# Substitutions in an antibody Fv directed at ribosomal silencing factor RsfS

Target, ribosomal silencing factor RsfS from Bacillota: MTSLEQARKIVQVMDSKKAKDIRLIKIEGISSLGDYFVVASASNTTQVKAIADEVEDEMTKLGLEPNRVEGRQSAQWILMDYYDVMVHVFLDEARSFYNLERLWSDAPQLDISDLLTQN

Starting Fv, numbered sequentially along each chain: VH: QVQLVQSGAEVKKPGSSVKVSCKASGGNFDGSRISWVRQAPGQGLEYLGWIVVFFDDTKYNEKFKGRVTITADKSTSTAYMELSSLRSEDTAVYYCARGGLDKSDPDGALGYWGQGTMVTVSS VL: DVVMTQSPLSLPVTLGQPASISCRSSQSLLQSDGKTYLYWFQQRPGQSPRRLIYKVSNRSSGVPDRFSGSGSGTDFTLKISRVEAEDVGVYYCMQSIGGTYTFGQGTKLEIK

The predicted pose of the binder on its target:
């Protein structure tokens, strides 16, 4: 399973859990952190945890475990490091404060409209 | 107001190293990308590398890979660029530049610049 | 590496007249996100560079509207509609593909 395929699956899982403002950012060749950032947010910590838990559950079904997971207890910002794919699940307020997307504003944001459902 | 204040001019001998500091004020230093660019006398601009402070994520111009090390100290809001094995061609003004902090600047590429640090390499 | 080539390298202009600076890249700066990663900087004598334009045509904060950028693919232009004394300096184009910056040689704008 390629890193792009993994990232797209994570987007699908996040969308299924009603994550807000899902972004897929291609950082391959730009950052030493990996190939892709997947970023999303939620309005409360319960939803932040639920999104992260579902991502982990679905990736485990695919035989993929994270290198590390950080921030799960507070759920202000949960980082899930899947080696080539960095997953960021933010509480809305934390997302505004850190503004991660701007740090790599010269990295392409990929079109994920085919992965999102309209409810 | 975002400001970048760099360390003072340096005179170095060939073969030595120089470490230039860039102290940031205003905005969130941890949430910034600090880039380094140099300019030899009478010449154009040349990119050296950058650091995304929060992640300690660095990228270097391949021309300088192996000689340039970029670091940051969050406790002092200061970024550093160290250039080793100096030679006369390294004589230049060294600039730091910052992005990713100002919501009025939606592009993080080299939005705010320090005053520059003259590094002279002579025997 | 992406090579950035500017012309002219020296540009004498009469005060109040328009100026135009060209920049060409060795490959397209259009990326898969539909954006073109081309920037313009101004360096006044004795000063640090200042970003004027990001992503082809967007003026940075505080940049007068007499500055405009245009172009696509590999060919780009910075225009100053009416040159003022404060516009004297060197202008650089830059590309940021892959998070690696390369600059043009610079165009020195002078009042004649």
């Amino acid at each position: 399973m390629t890193s792009l395929e993994q990232a797209r699956k994570i987007v699908q899982v996040m969308d299924s859990k009603k994550a807000k403002d899902i972004r897929l950012i291609k950082i391959e060749g730009i950052s030493s952190l990996g190939d892709y950032f997947v970023v999303a947010s939620a309005s409360n910590t319960t939803q932040v945890k639920a999104i992260a838990d579902e991502v982990e559950d679905e990736m485990t079904k695919l035989g993929l475990e994270p290198n590390r997971v950080e921030g799960r207890q507070s759920a202000q910002w949960i980082l899930m490091d899947y080696y080539d794919v960095m997953v960021h699940v933010f509480l809305d307020e934390a997302r505004s404060f850190y503004n991660l997307e701007r740090l790599w504003s010269d990295a392409p944001q990929l079109d994920i409209s085919d992965l999102l459902t309209q409810n | 107001q975002v400001q970048l204040v760099q360390s003072g001019a340096e005179v170095k001998k060939p073969g030595s190293s120089v470490k230039v500091s860039c102290k940031a004020s205003g905005g969130n230093f941890d949430g910034s990308r600090i880039s380094w660019v140099r300019q030899a006398p009478g010449q154009g601009l040349e990119y050296l590398g950058w650091i995304v402070v929060f992640f300690d994520d660095t990228k270097y111009n391949e021309k300088f890979k192996g000689r340039v090390t970029i670091t940051a100290d969050k406790s002092t809001s200061t970024a550093y660029m160290e250039l080793s094995s100096l030679r006369s061609e390294d004589t230049a003004v060294y600039y730091c530049a910052r992005g990713g902090l100002d919501k009025s600047d939606p592009d993080g590429a080299l939005g705010y610049w320090g005053q520059g640090t003259m590094v002279t390499v002579s025997s | 590496d992406v090579v950035m080539t500017q012309s002219p390298l020296s540009l004498p202009v009469t005060l109040g007249q328009p100026a135009s600076i060209s920049c060409r890249s060795s490959q397209s700066l259009l990326q898969s996100d539909g954006k073109t990663y081309l920037y313009w900087f101004q360096q006044r004598p004795g000063q640090s560079p200042r970003r004027l334009i990001y992503k082809v045509s967007n003026r940075s904060s505080g940049v007068p509207d007499r500055f405009s950028g245009s172009g696509s693919g590999t060919d780009f232009t910075l225009k100053i509609s009416r040159v003022e004394a404060e516009d004297v300096g060197v202008y650089y184009c830059m590309q940021s593909i892959g998070g690696t910056y390369t600059f043009g040689q610079g165009t020195k704008l002078e009042i004649k």

All structures and effects on binding were inferred from computational predictions, and none was measured.

## Round 1: heavy-chain L101E

The predicted affinity class for L101E was improved, and the variant became the working design. Both leucine and glutamate only grazed target Arg102. Elsewhere, heavy-chain Asn28 gained a hydrogen bond to the backbone of target Phe97, and heavy-chain Arg33 packed against target Leu103. A negative charge may suit the neighborhood of Arg102, although no salt bridge appeared.

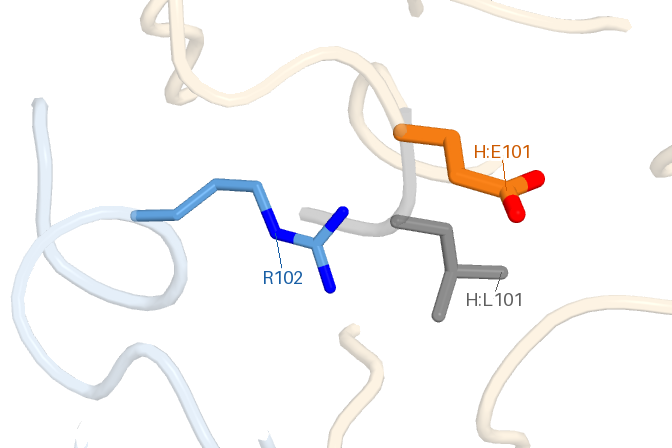
Heavy-chain L101E beside target Arg102, with the old side chain gray, the new one orange and the target blue. In every panel, a dashed line is a polar contact in that particular model; the description keeps to bonds found in a majority of the models.

## Round 2: heavy-chain V52F

V52F seemed to diminish predicted affinity greatly and was not retained. Heavy-chain Val52, in CDR-H2, had rested against target Trp104. The variant could not be placed reliably on the target, so its contacts were unknown, but an aromatic ring may have been too large for the space.

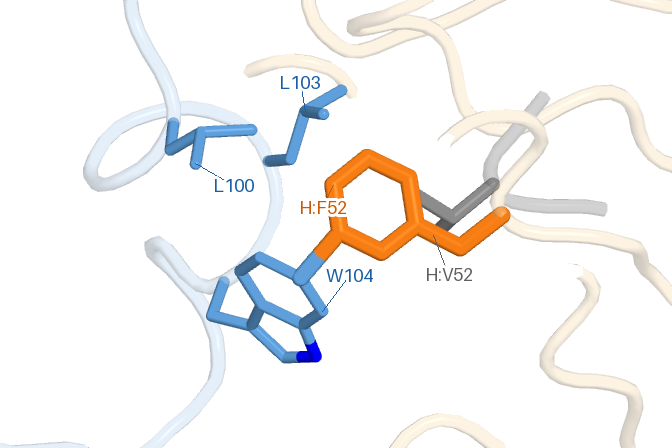
Heavy-chain V52F with target Leu100, Leu103 and Trp104.

## Round 3: heavy-chain G100A

According to the structural model, G100A left binding essentially unaffected, and the working design kept glycine. With either residue, this CDR-H3 position hydrogen-bonded to target Arg102 through its backbone. That bond needs no side chain, which probably explains why an added methyl group mattered little.

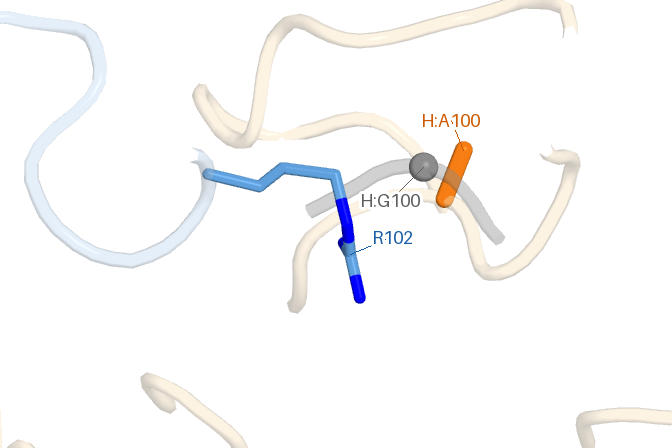
Heavy-chain G100A with target Arg102.

## Round 4: heavy-chain G31A/light-chain D33S

With G31A/D33S, the Fv was expected to bind far worse, and neither substitution was kept. Heavy-chain Gly31 had lightly brushed target Tyr98 and Leu103, while light-chain Asp33 had lain against target Pro108. The variant yielded no dependable bound structure, and the loss could not be assigned to either substitution alone.

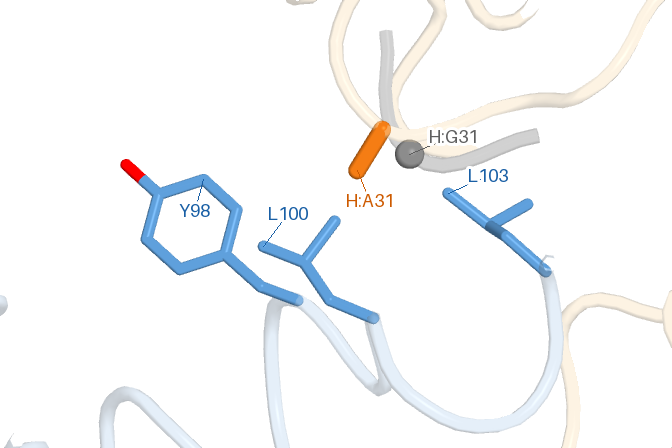
Heavy-chain G31A with target Tyr98, Leu100 and Leu103.

## Round 5: light-chain S96I

The substitution S96I was made, and the computed outcome was a large improvement in binding, so it was carried forward. In CDR-L3, serine had scarcely reached target Asp106, whereas isoleucine packed against it. Heavy-chain Val52 also gained contact with target Leu103. The larger, branched side chain plausibly filled a gap beside the aspartate.

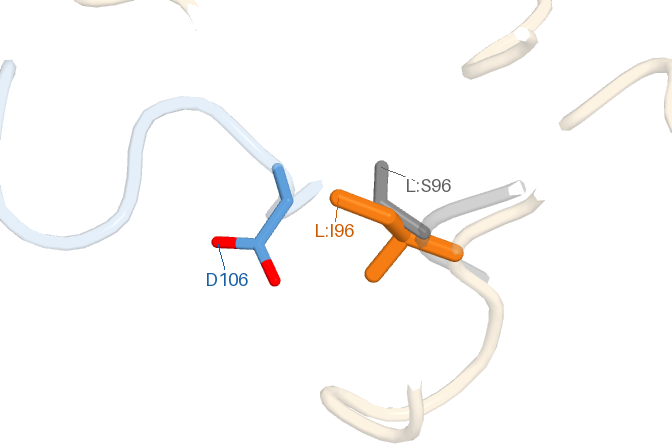
Light-chain S96I with target Asp106.

## Round 6: heavy-chain F55S

F55S appeared to impair modelled binding severely and was discarded. Heavy-chain Phe55 had nestled among target Leu33, Trp77, His88, Leu100 and Trp104, while serine made only marginal contact with Leu33. Light-chain Asp33 also lost its hydrogen bond to the backbone of target Gln109. New packing by heavy-chain Trp50 and Phe54 apparently could not replace a ring in this largely hydrophobic pocket.

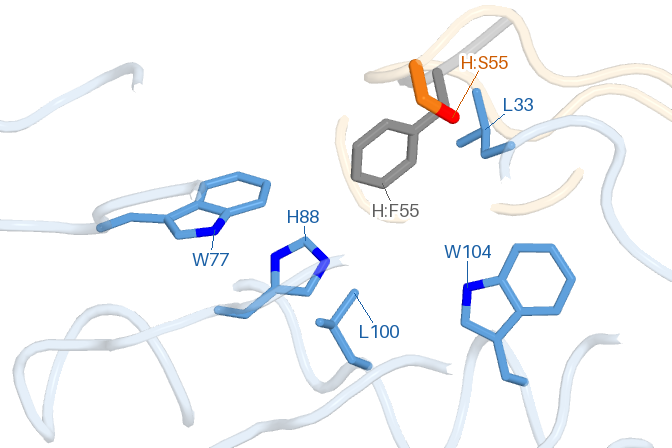
Heavy-chain F55S with target Leu33, Trp77, His88, Leu100 and Trp104.

## Round 7: heavy-chain S32R

Predicted affinity for S32R was classed as heavily compromised, and serine stayed. This CDR-H1 residue had made glancing contact with target Leu103. A long, charged side chain may fit poorly beside that leucine, but the variant's binding mode was too uncertain to confirm this.

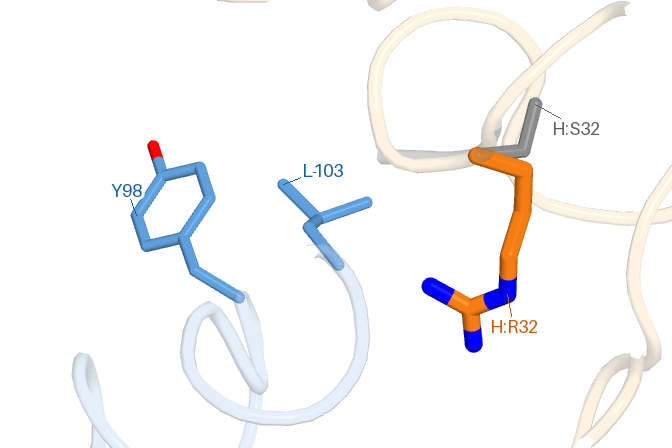
Heavy-chain S32R with target Tyr98 and Leu103.

## Round 8: heavy-chain R33K

R33K seemed to diminish computed affinity sharply and was not adopted. Like arginine, lysine formed a salt bridge with target Asp106 and a hydrogen bond to the backbone of target Leu103. Among other shifts, heavy-chain Phe55 lost contact with target Trp77 and gained it with target Phe37. The retained bonds did not explain the decline, although arginine's flat guanidinium group may have supported a better overall fit.

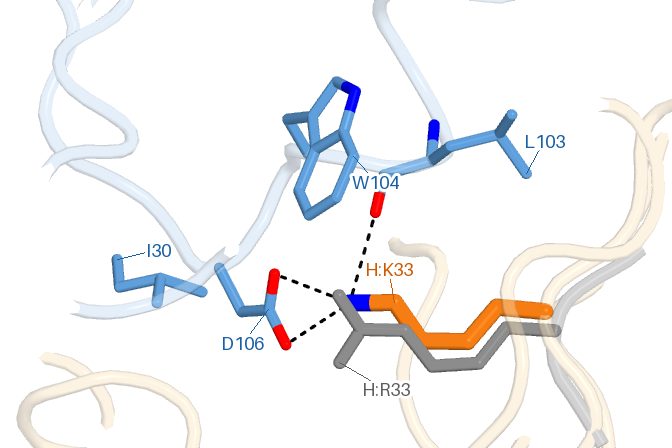
Heavy-chain R33K with target Ile30, Leu103, Trp104 and Asp106.

## Round 9: heavy-chain E101G

According to the model, E101G decreased binding, and glutamate was retained. Both residues only skirted target Arg102, but the backbone hydrogen bond to that arginine moved from heavy-chain Gly100 to heavy-chain Asp105. Glutamate thus outranked both leucine and glycine, consistent with a benefit from its charge.

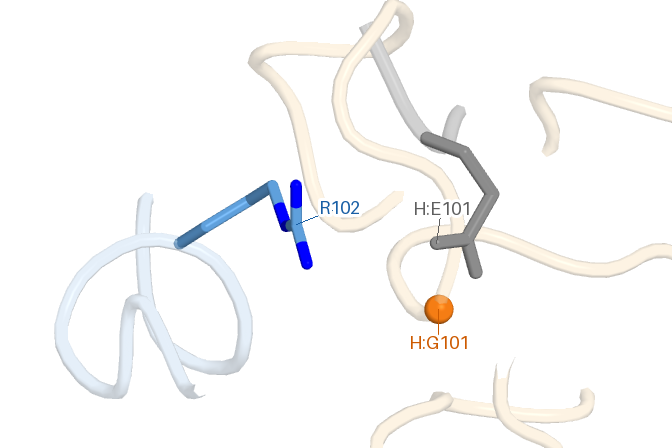
Heavy-chain E101G with target Arg102, the previous binder superposed on the new pose.

## Round 10: heavy-chain G31R/R33K

With G31R/R33K, the Fv was predicted to bind much worse, and the pair was dropped. Heavy-chain Arg31 reached further than glycine, packing against target Phe97 and Tyr98 and hydrogen-bonding to the Phe97 backbone. Heavy-chain Lys33 kept the salt bridge with target Asp106 but lacked arginine's bond to the Leu103 backbone, and heavy-chain Phe55 again left target Trp77. Because R33K alone had also fared far worse, the effect of G31R remained unresolved.

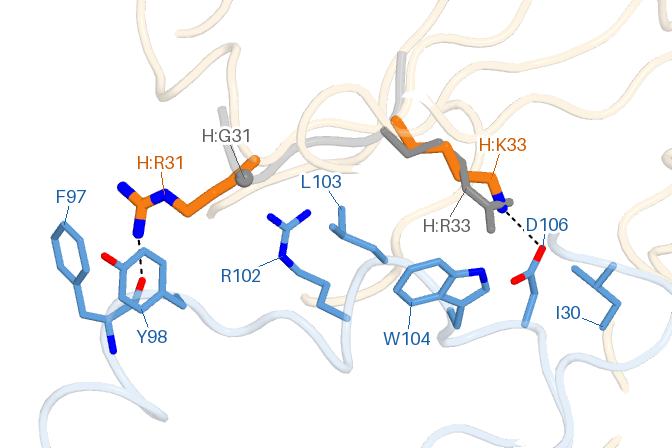
Heavy-chain G31R/R33K with target residues including Phe97, Tyr98, Leu103 and Asp106.

## Round 11: heavy-chain R33D

R33D was introduced, and the predicted outcome was a steep decline in binding, so arginine remained. No trustworthy complex was obtained. Aspartate presumably replaced the salt bridge to target Asp106 with repulsion. Together with the lysine result, this suggested that both charge and shape mattered here.

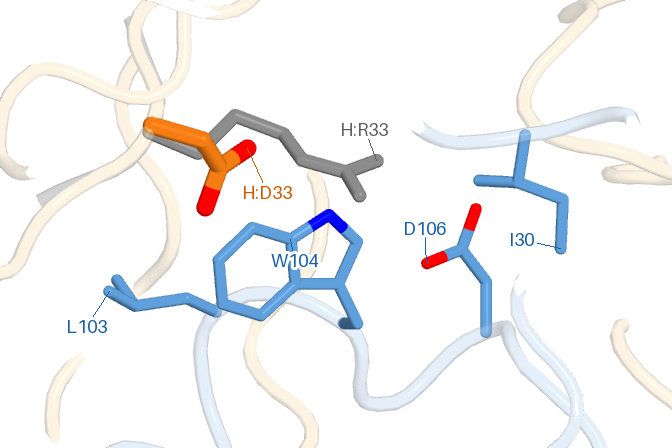
Heavy-chain R33D superposed on the earlier design's pose, with target Ile30, Leu103, Trp104 and Asp106.

## Round 12: light-chain D33L

D33L appeared to impair predicted binding greatly and was set aside. Light-chain Asp33, in CDR-L1, had packed against target Pro108 and hydrogen-bonded to the Gln109 backbone. Leucine instead leaned on target Gln109 and Asp111, while light-chain Tyr37 gained a bond to the backbone of target Ser105. This target loop may prefer a side chain that can accept a hydrogen bond, which leucine cannot.

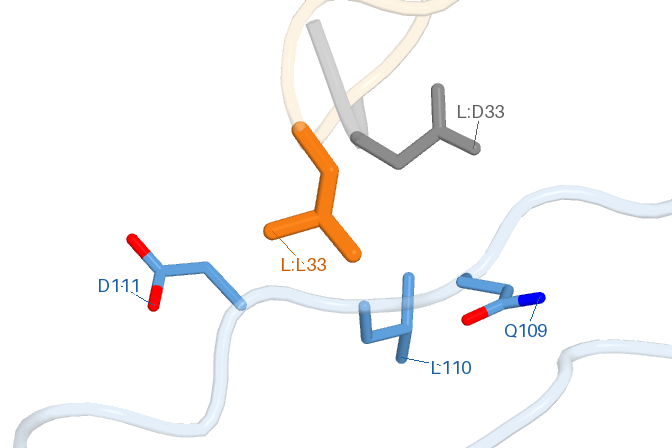
Light-chain D33L with target Gln109, Leu110 and Asp111, the previous binder superposed on the new pose.

## Round 13: heavy-chain F54V/A109L

Predicted affinity for F54V/A109L was classed as improved, and both substitutions entered the working design. Heavy-chain Val54 preserved phenylalanine's contact with target Trp77 and added one with Tyr98. In CDR-H3, heavy-chain Leu109 packed against target Asp106, where alanine had made no consistent contact. Either gain in packing could have contributed, as neither substitution was tested alone.

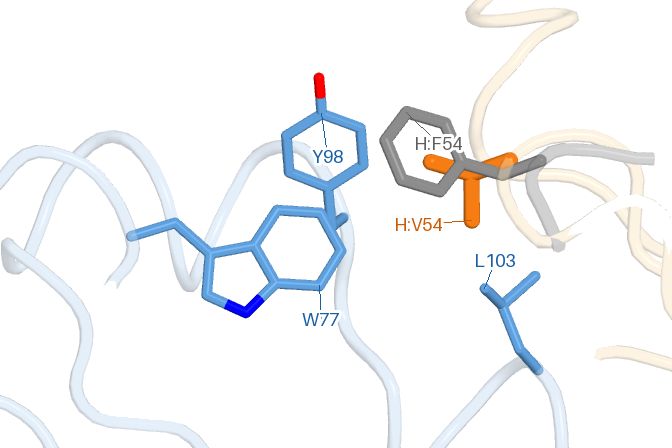
Heavy-chain F54V with target Trp77, Tyr98 and Leu103.

## Round 14: light-chain I96W

I96W seemed to diminish modelled affinity drastically, and isoleucine was kept. Tryptophan still packed against target Asp106 and added a hydrogen bond to it. However, heavy-chain Glu101 lost a backbone hydrogen bond to target Arg102, and light-chain Asp33 lost its bond to the backbone of target Gln109. The site may suit intermediate bulk, with serine too small and tryptophan large enough to disturb other contacts.

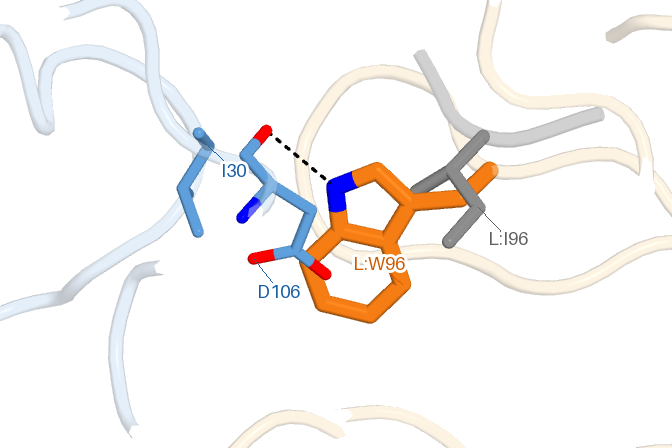
Light-chain I96W with target Ile30 and Asp106.

## Final design and target preferences

The best design combined heavy-chain F54V/L101E/A109L with light-chain S96I. It was predicted to bind far better than the starting Fv, through a confidently modelled interface.

Final Fv: VH: QVQLVQSGAEVKKPGSSVKVSCKASGGNFDGSRISWVRQAPGQGLEYLGWIVVVFDDTKYNEKFKGRVTITADKSTSTAYMELSSLRSEDTAVYYCARGGEDKSDPDGLLGYWGQGTMVTVSS VL: DVVMTQSPLSLPVTLGQPASISCRSSQSLLQSDGKTYLYWFQQRPGQSPRRLIYKVSNRSSGVPDRFSGSGSGTDFTLKISRVEAEDVGVYYCMQIIGGTYTFGQGTKLEIK

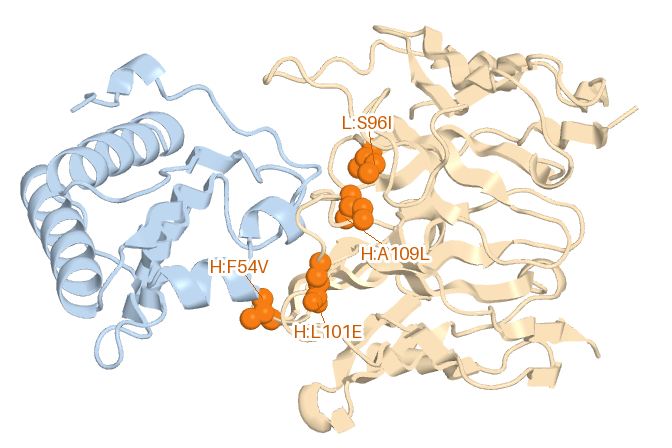
The final complex, with RsfS pale blue, the Fv pale orange and the side chains that differ from the start as orange spheres.

The predictions favored hydrophobic CDR-H2 side chains against the target surface around Trp77 and Trp104: an aromatic anchor at heavy-chain Phe55 and a compact Val52. Around target Asp106, they favored a salt bridge from heavy-chain Arg33 and medium-sized aliphatic packing from light-chain Ile96. Heavy-chain Val54 and Leu109 were supported only as a pair. Acidic residues were preferred at heavy-chain position 101, near target Arg102, and at light-chain position 33, beside target Pro108 and Gln109. Heavy-chain Trp50, Asp57 and Lys59 held the target loop from Gly29 to Leu33 but were never varied.

The predictions disfavored shrinking heavy-chain Phe55 to serine, replacing heavy-chain Arg33 even with lysine, and putting leucine at light-chain position 33. They also argued against large side chains at heavy-chain positions 32 and 52 or light-chain position 96.